Scientist: The target is a four helix bundle protein from unclassified Acidobacteriota, with this sequence: MGEEAELLKARSMKFALDVCALIKQLPYEEPGPTVRRQLAKSSTSVAFNYRAACRGRSHAEYTAKIGVVAEESDETLGWLECIEAAKLISQTKLADLLQEAKELCAIFSASYGTARRKEGGNSR

The starting binder is a nanobody: DVQLVESGGGLVQPGGSLRLSCAASGFTFSREFMSWFRQAPGKEREFIGAIFRNDGITYYADSEKGRFTISRDNSKNTLYLQMNSLRPEDTAVYYCAAFVPLPDPERPYYIYWGQGTLVTVSS

A model of the two together, with the target as the first chain:
């Protein structure tokens, strides 16, 4: 588990930095600025809340924080999908980051589901 | 079947250099997150660094800055660890790892490990 946490901390931080680099390419006119602000916030929230989840002192604290990570990763994916649908950035520049967002969203959603089931199992 | 096979370990004097290799098969090598770890005797397995997918950008543990370089050769499906200025405390079994996505939503990924290669830095 410690090895996995190190890998995901590194991976989610890289993702946040890549998102922040990508959104510089958004149009000057709306919705460019709005999408830029929202993605900068959500992607960095994934990275920092994952780090916080790894420092959690209890299973309940971990579960709460990983739930935030899952939610923010889904929001980040949603904004990237909006960029794709509205064609705000070319597909060739977006494709790799969009795929990474899908994978992280799946990973963190599964982590949250597992944490929830263990919490429920312990209550039983 | 995913297979990771490390090689290149051996005995080296302090201050020396060594390049480790990790031959990979059974997955799309160029698209996966790859990393190096090590385990010194009596210690927990320790993260060294990772190389990201498409752009080949590397990330290193804070403790390993400056002496180790991770690289990949996609034509040979091989991950490398170049170790310079080796010290006795670098004595460990070195492992490569691959973070591979799976189609199962209940288990969307798995971390595969090689069997390791021993590096001994004698003083």
């Amino acid at each position: 588990m410690g090895e996995e946490a190190e890998l995901l901390k590194a991976r989610s931080m890289k993702f946040a930095l890549d998102v922040c680099a990508l959104i510089k390419q958004l149009p000057y006119e709306e919705p460019g600025p709005t999408v830029r602000r929202q993605l900068a916030k959500s992607s960095t929230s994934v990275a920092f809340n994952y780090r916080a989840a790894c420092r959690g002192r209890s299973h309940a604290e971990y579960t709460a924080k990983i739930g935030v990570v899952a939610e923010e990763s889904d929001e980040t994916l949603g904004w990237l999908e909006c960029i794709e649908a509205a064609k705000l950035i070319s597909q060739t520049k977006l494709a790799d980051l969009l795929q990474e967002a899908k994978e992280l969203c799946a990973i963190f959603s599964a982590s949250y589901g597992t944490a929830r089931r263990k919490e429920g199992g312990n209550s039983r | 079947d995913v297979q990771l096979v490390e090689s290149g370990g051996g005995l080296v004097q302090p201050g020396g250099s060594l390049r480790l290799s990790c031959a990979a098969s059974g997955f799309t090598f160029s698209r996966e997150f790859m990393s190096w770890f090590r385990q010194a005797p009596g210690k927990e397995r320790e993260f060294i660094g990772a190389i990201f997918r498409n752009d080949g950008i590397t990330y290193y543990a804070d403790s390993e800055k400056g002496r180790f370089t991770i690289s990949r050769d996609n034509s040979k499906n091989t991950l490398y660890l170049q170790m310079n200025s080796l010290r006795p405390e670098d004595t460990a079994v070195y492992y490569c790892a691959a973070f591979v996505p799976l189609p199962d939503p209940e288990r969307p990924y798995y971390i595969y490990w090689g069997q390791g290669t021993l590096v001994t830095v004698s003083s």

Colleague: All the structures and binding outcomes here are computational predictions, and none is an assay measurement.

Scientist: Numbering each chain sequentially, what does Y109V in the binder's CDR3 do?

Colleague: Computed binding goes down sharply. In the starting design, Tyr109 hydrogen-bonds to the target's Glu4 and rests against both Glu4 and Ile107. Valine is much shorter and has no hydroxyl, so it probably cannot do either job, though the variant has no reliable pose to confirm that. The starting design remains the baseline.

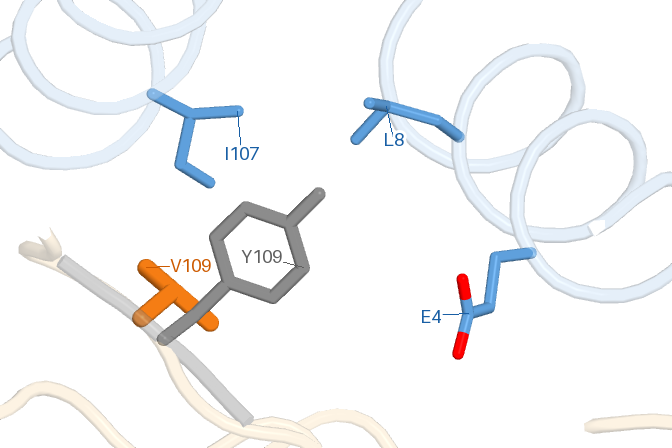
Y109V is shown near target Glu4, Leu8 and Ile107, with the old side chain in gray, the new one in orange and the target's residues in blue. Only one of the repeated predictions is pictured each time, with dashes for its possible hydrogen bonds; only those that persist from model to model count as bonds in the text.

Scientist: What about P108Y, one position earlier in the same loop?

Colleague: It underperforms in silico and is set aside. The binder's Pro108 lies against Ala106, Ile107 and Ala110 on a target helix. With tyrosine there, the binder cannot be placed with confidence. A compact ring may suit that small nonpolar patch better than a bulky aromatic one, and proline may also help hold the loop's shape.

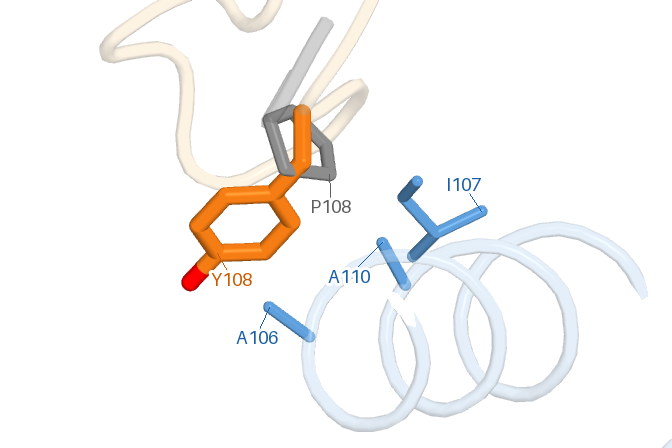
P108Y is shown beside target Ala106, Ile107 and Ala110.

Scientist: How does I111V, also in CDR3, compare?

Colleague: It is predicted to be tolerated, with essentially no change, so the baseline keeps isoleucine. Ile111 touches the target's Glu4 and Leu7, while valine, one carbon smaller, reaches only Glu4. The binder's Phe33 also trades its contact with target Leu7 for one with Glu100. This position seems able to absorb a small trim.

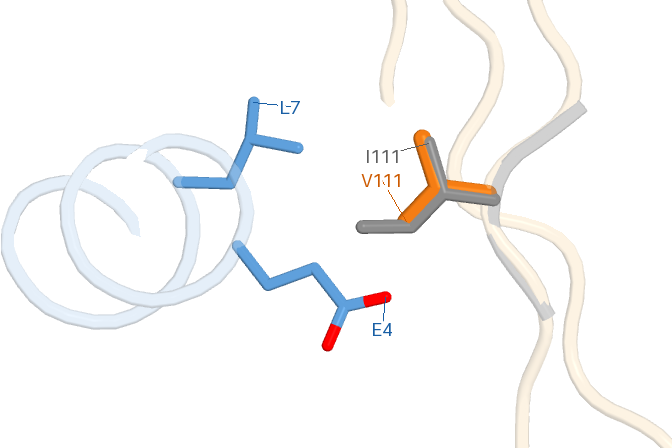
I111V is shown with target Glu4 and Leu7.

Scientist: And S35F, in CDR1?

Colleague: Predicted binding is weaker, so serine stays. The binder's Ser35 only grazes the target's Leu7. One might expect a larger hydrophobic group to build on that contact, but the phenylalanine variant has no dependable pose. There may simply be too little room for a ring.

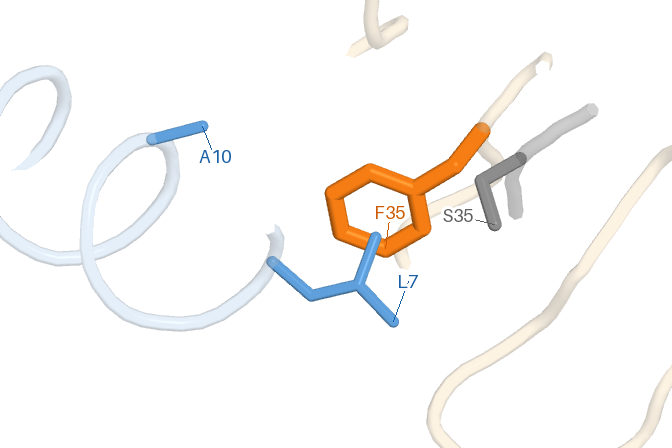
S35F is shown near target Leu7 and Ala10.

Scientist: Suppose N54R and I57S in CDR2 come together with P101I in CDR3.

Colleague: Computed binding goes up by a large margin, and this variant becomes the baseline. Asn54 hydrogen-bonds to the target's Asp96, whereas Arg54 lies against it, bringing a positive charge near the acid. Ser57 replaces isoleucine's packing against target Lys14 with a hydrogen bond. Ile101 keeps proline's contact with target Glu103 and adds the nonpolar Ile107, which the binder's Pro108 stops touching. Each change has a plausible benefit, but they arrive together, so none can be given the credit.

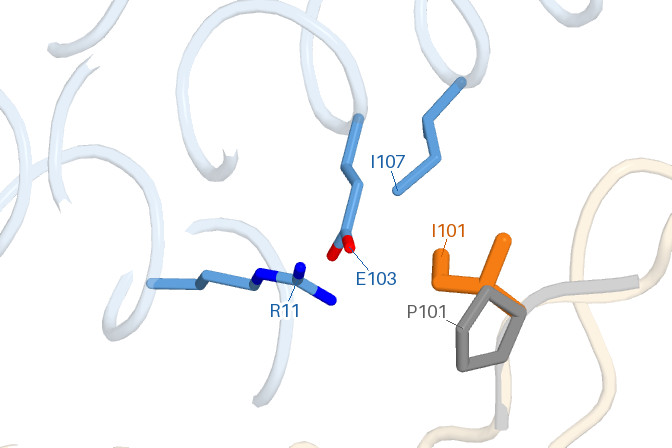
P101I is shown with target Arg11, Glu103 and Ile107.

Scientist: From there, what happens with F33L in CDR1 plus F99D and I111W in CDR3?

Colleague: The combination is predicted to be severely damaging and is dropped. All three original side chains touch the target's Leu7. Phe33 also meets target Arg11, Phe99 meets Leu8 and Ile107, and Ile111 meets Glu4. Placing a charged aspartate against that hydrophobic surface is a reasonable suspect, but with three mutations and no trustworthy pose, the cause remains open.

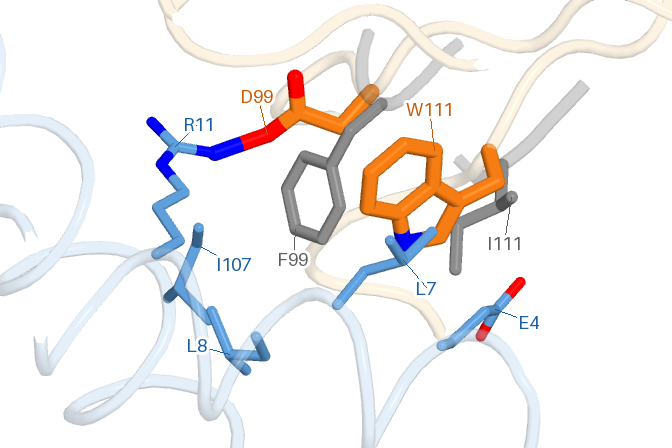
F99D and I111W are shown among target Glu4, Leu7, Leu8, Arg11 and Ile107.

Scientist: What does F33M do by itself?

Colleague: It outperforms the baseline in silico by a wide margin and is carried forward. Met33 touches the same target residues as Phe33, namely Leu7 and Arg11, and the binder's Pro108 regains its contact with target Ile107. Those contacts hardly explain so large a gain. Perhaps flexible methionine fits the space more comfortably than a rigid ring.

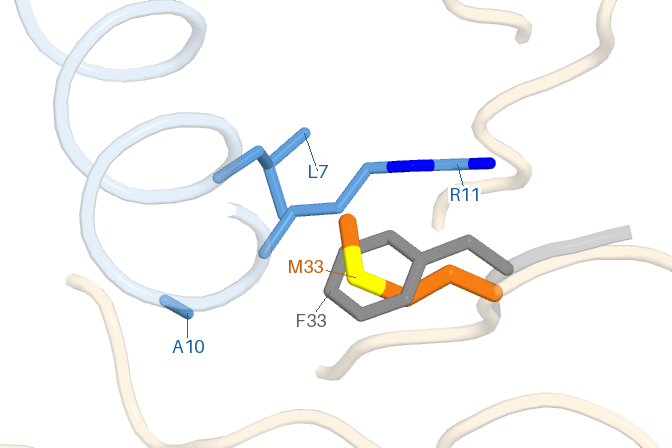
F33M is shown beside target Leu7, Ala10 and Arg11.

Scientist: How does F52K in CDR2 fare?

Colleague: Predicted binding is much weaker, and the baseline is unchanged. Phe52 lies across the target's Ala10, Arg11 and Lys14, where a ring can cover alanine's methyl group and the carbon stems of the basic residues. Lysine would remove that flat surface and put a positive charge beside two others. That is an inference, since the variant's placement is uncertain.

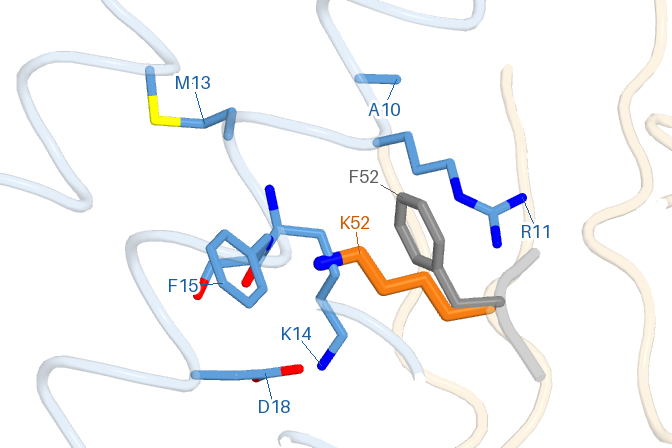
The F52K variant is laid onto the earlier design's pose, near target Ala10, Arg11, Met13, Lys14, Phe15 and Asp18.

Scientist: And at the neighbouring position, R53P?

Colleague: That is predicted to be advantageous, and it joins the baseline. Arg53 forms salt bridges with the target's Glu100 and Glu103, but it also sits close to the like charge of target Arg11. Pro53 makes no lasting contact with the target at all. Relief of that repulsion, or a stiffer CDR2, may outweigh the lost salt bridges.

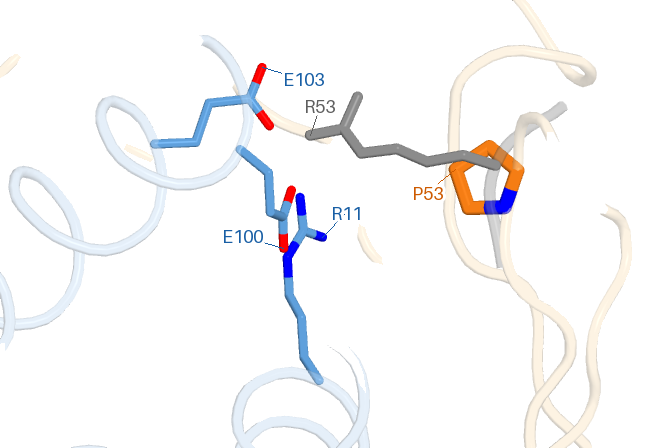
R53P is shown with target Arg11, Glu100 and Glu103.

Scientist: What is the effect of F99E in CDR3?

Colleague: Computed binding goes down steeply, so phenylalanine stays. In the baseline, Phe99 nestles among the target's Leu7, Leu8, Arg11 and Ile107. Glu99 offers only a salt bridge to Arg11, and the binder's Met33 loses touch with that arginine. Elsewhere, target Arg51 gains a hydrogen bond from binder Tyr59 and a salt bridge from binder Asp62. These polar additions apparently cannot repay the loss of hydrophobic packing.

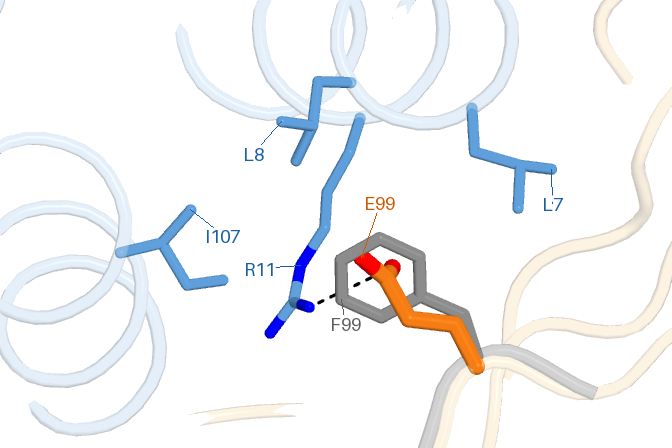
F99E is shown among target Leu7, Leu8, Arg11 and Ile107.

Scientist: Take R54H and Y59I in CDR2, along with I101Y in CDR3.

Colleague: Predicted binding is about the same, and the baseline stands. His54 still touches the target's Asp96 but lacks the salt bridge that Arg54 now makes with it. Ile59 retains tyrosine's contacts with target Ala10 and Met13 and adds Lys14. Tyr101 keeps isoleucine's contact with target Glu103 and adds Ala106. Gains and losses may cancel, or each mutation may matter little.

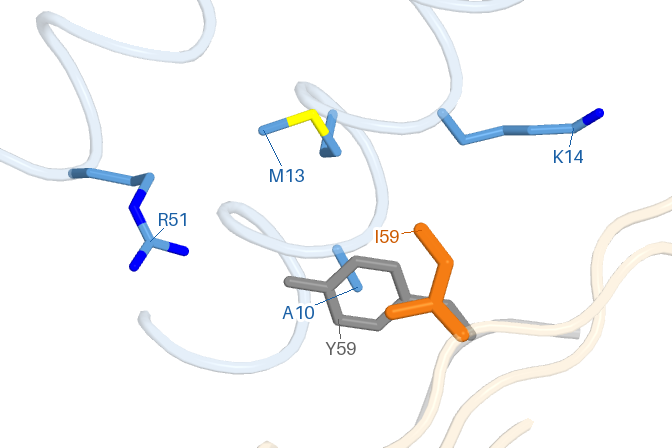
Y59I is shown near target Ala10, Met13, Lys14 and Arg51.

Scientist: Back at binder position 52, what about F52D?

Colleague: It underperforms in silico and is not kept. Of phenylalanine's contacts with target Ala10, Arg11 and Lys14, aspartate retains only Lys14. The binder's Arg54 loses its salt bridge to target Asp96 and ends up near the positive Lys14, while binder Arg45 comes away from target Glu3. Since both lysine and aspartate fall short here, the ring's broad packing probably matters more than matching the local charge.

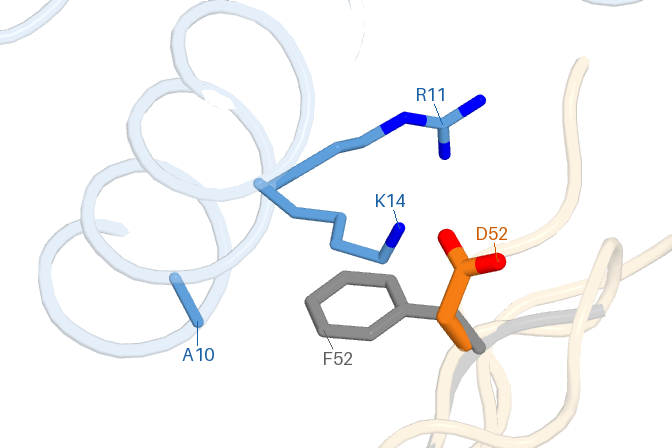
F52D is shown with target Ala10, Arg11 and Lys14.

Scientist: How does Y109K in CDR3 turn out?

Colleague: It is predicted to be highly damaging, so tyrosine remains. Lysine might seem a natural partner for the target's Glu4, yet it makes no persistent target contact. Tyrosine's hydrogen bond to Glu4 and its packing against Glu4 and Ile107 all disappear. New contacts from binder Ile101 to target Ile107, and from binder Ile111 to target Glu3, do not compensate. Together with Y109V, this suggests the site favors an aromatic ring with a hydrogen-bonding group.

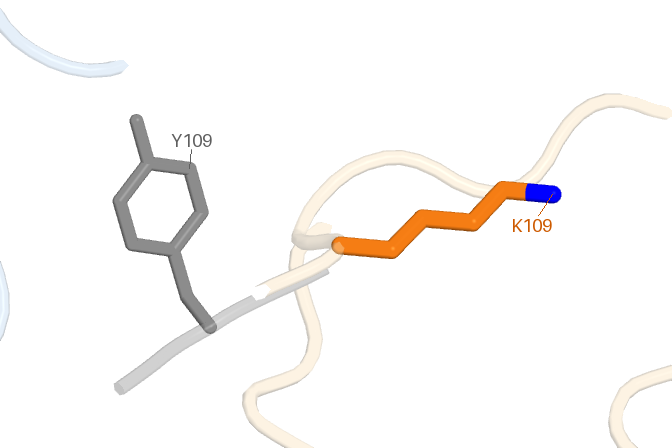
Y109K is shown with the old binder laid onto the new pose and no target residue close enough to be drawn.

Scientist: What follows from E32G and M33L in CDR1, combined with R54S in CDR2?

Colleague: Computed binding goes down, and none of them is adopted. Binder position 32 has no stable target contact as either glutamate or glycine. Leu33 keeps methionine's contact with target Arg11 but misses Leu7. Ser54 gives up arginine's packing and salt bridge with target Asp96 and merely brushes Lys14. Either loss could matter, as could extra loop flexibility from glycine, and this variant cannot separate them.

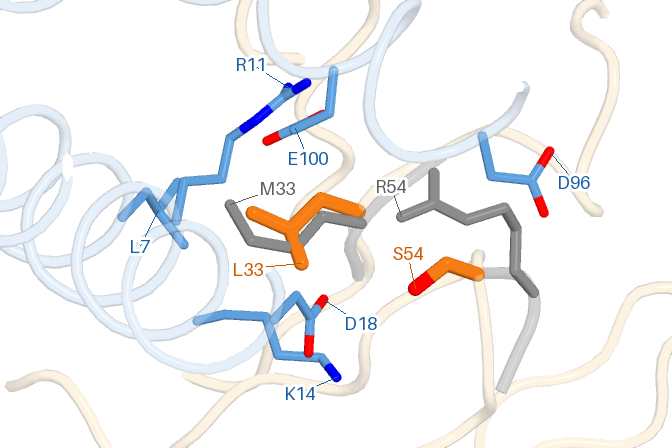
M33L and R54S are shown with target Leu7, Arg11, Lys14, Asp18, Asp96 and Glu100.

Scientist: And R54Y in CDR2 with F99L and I111A in CDR3?

Colleague: Predicted binding is far weaker, so the baseline holds. Tyr54 touches the target's Asp96 without arginine's salt bridge. Leu99 keeps target Leu7 and Leu8 but loses Arg11 and Ile107, and Ala111 keeps Glu4 but loses Leu7.

The changes also spread. Binder Tyr59 leaves target Met13, binder Pro108 leaves target Ile107, and binder Tyr109 loses its hydrogen bond to target Glu4. The binder's Ile101 picks up Ile107, but its Glu32 comes near the like charge of target Glu103. Shrinking two hydrophobic side chains may loosen the whole interface, though no single mutation can be blamed.

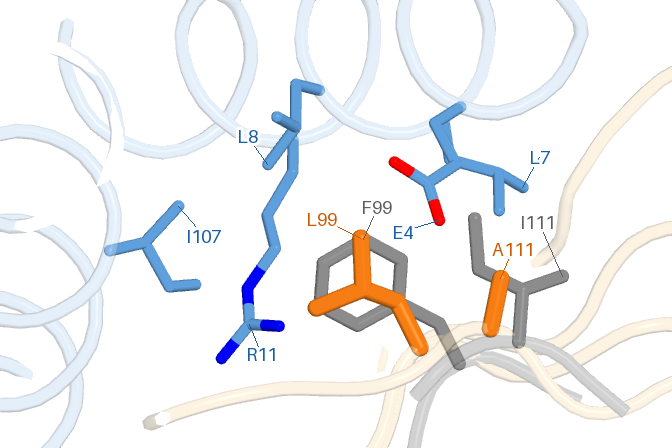
F99L and I111A are shown among target Glu4, Leu7, Leu8, Arg11 and Ile107.

Scientist: Which design is best overall?

Colleague: The one carrying F33M, R53P, N54R, I57S and P101I. Its predicted binding is far stronger than the starting design's, and its interface is modelled with confidence. Its sequence is: DVQLVESGGGLVQPGGSLRLSCAASGFTFSREMMSWFRQAPGKEREFIGAIFPRDGSTYYADSEKGRFTISRDNSKNTLYLQMNSLRPEDTAVYYCAAFVILPDPERPYYIYWGQGTLVTVSS

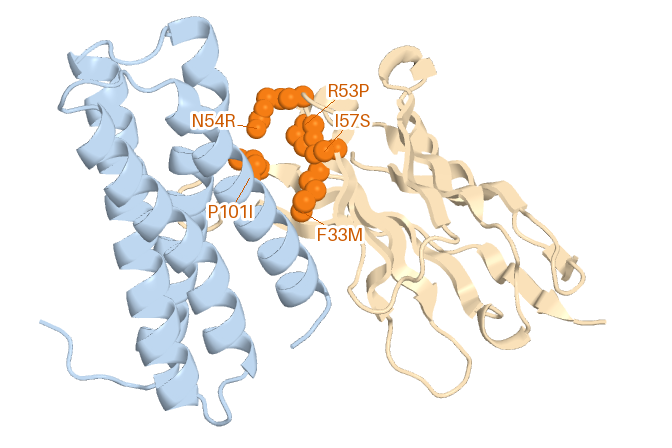
The whole final complex is shown with the target in pale blue, the binder in pale orange and the side chains that differ from the start as orange spheres.

Scientist: So what does this target want from a binder?

Colleague: The predictions favor well-fitted hydrophobic cover over the target's helical surface around Leu7, Leu8, Ala10, Arg11 and Ile107. On the binder, single mutations support phenylalanine at 52 and 99, flexible methionine at 33, compact proline at 108, and tyrosine at 109 to pack and hydrogen-bond with target Glu4. Position 111 accepts isoleucine or valine. The binder's framework residues Phe37, Arg45, Phe47 and Trp113 add contacts around target Glu3, Glu6 and Leu7, though no variant tests them.

Around that core, the predictions favor binder Arg54 by target Asp96, binder Ser57 by target Lys14 and binder Ile101 by target Glu103, but only as a group. At binder position 53, close to the target's Arg11, they prefer proline to arginine.

They argue against bulky rings at binder positions 35 and 108, and against charged side chains in place of the aromatics at 52, 99 and 109, even where an opposite charge on the target lies nearby.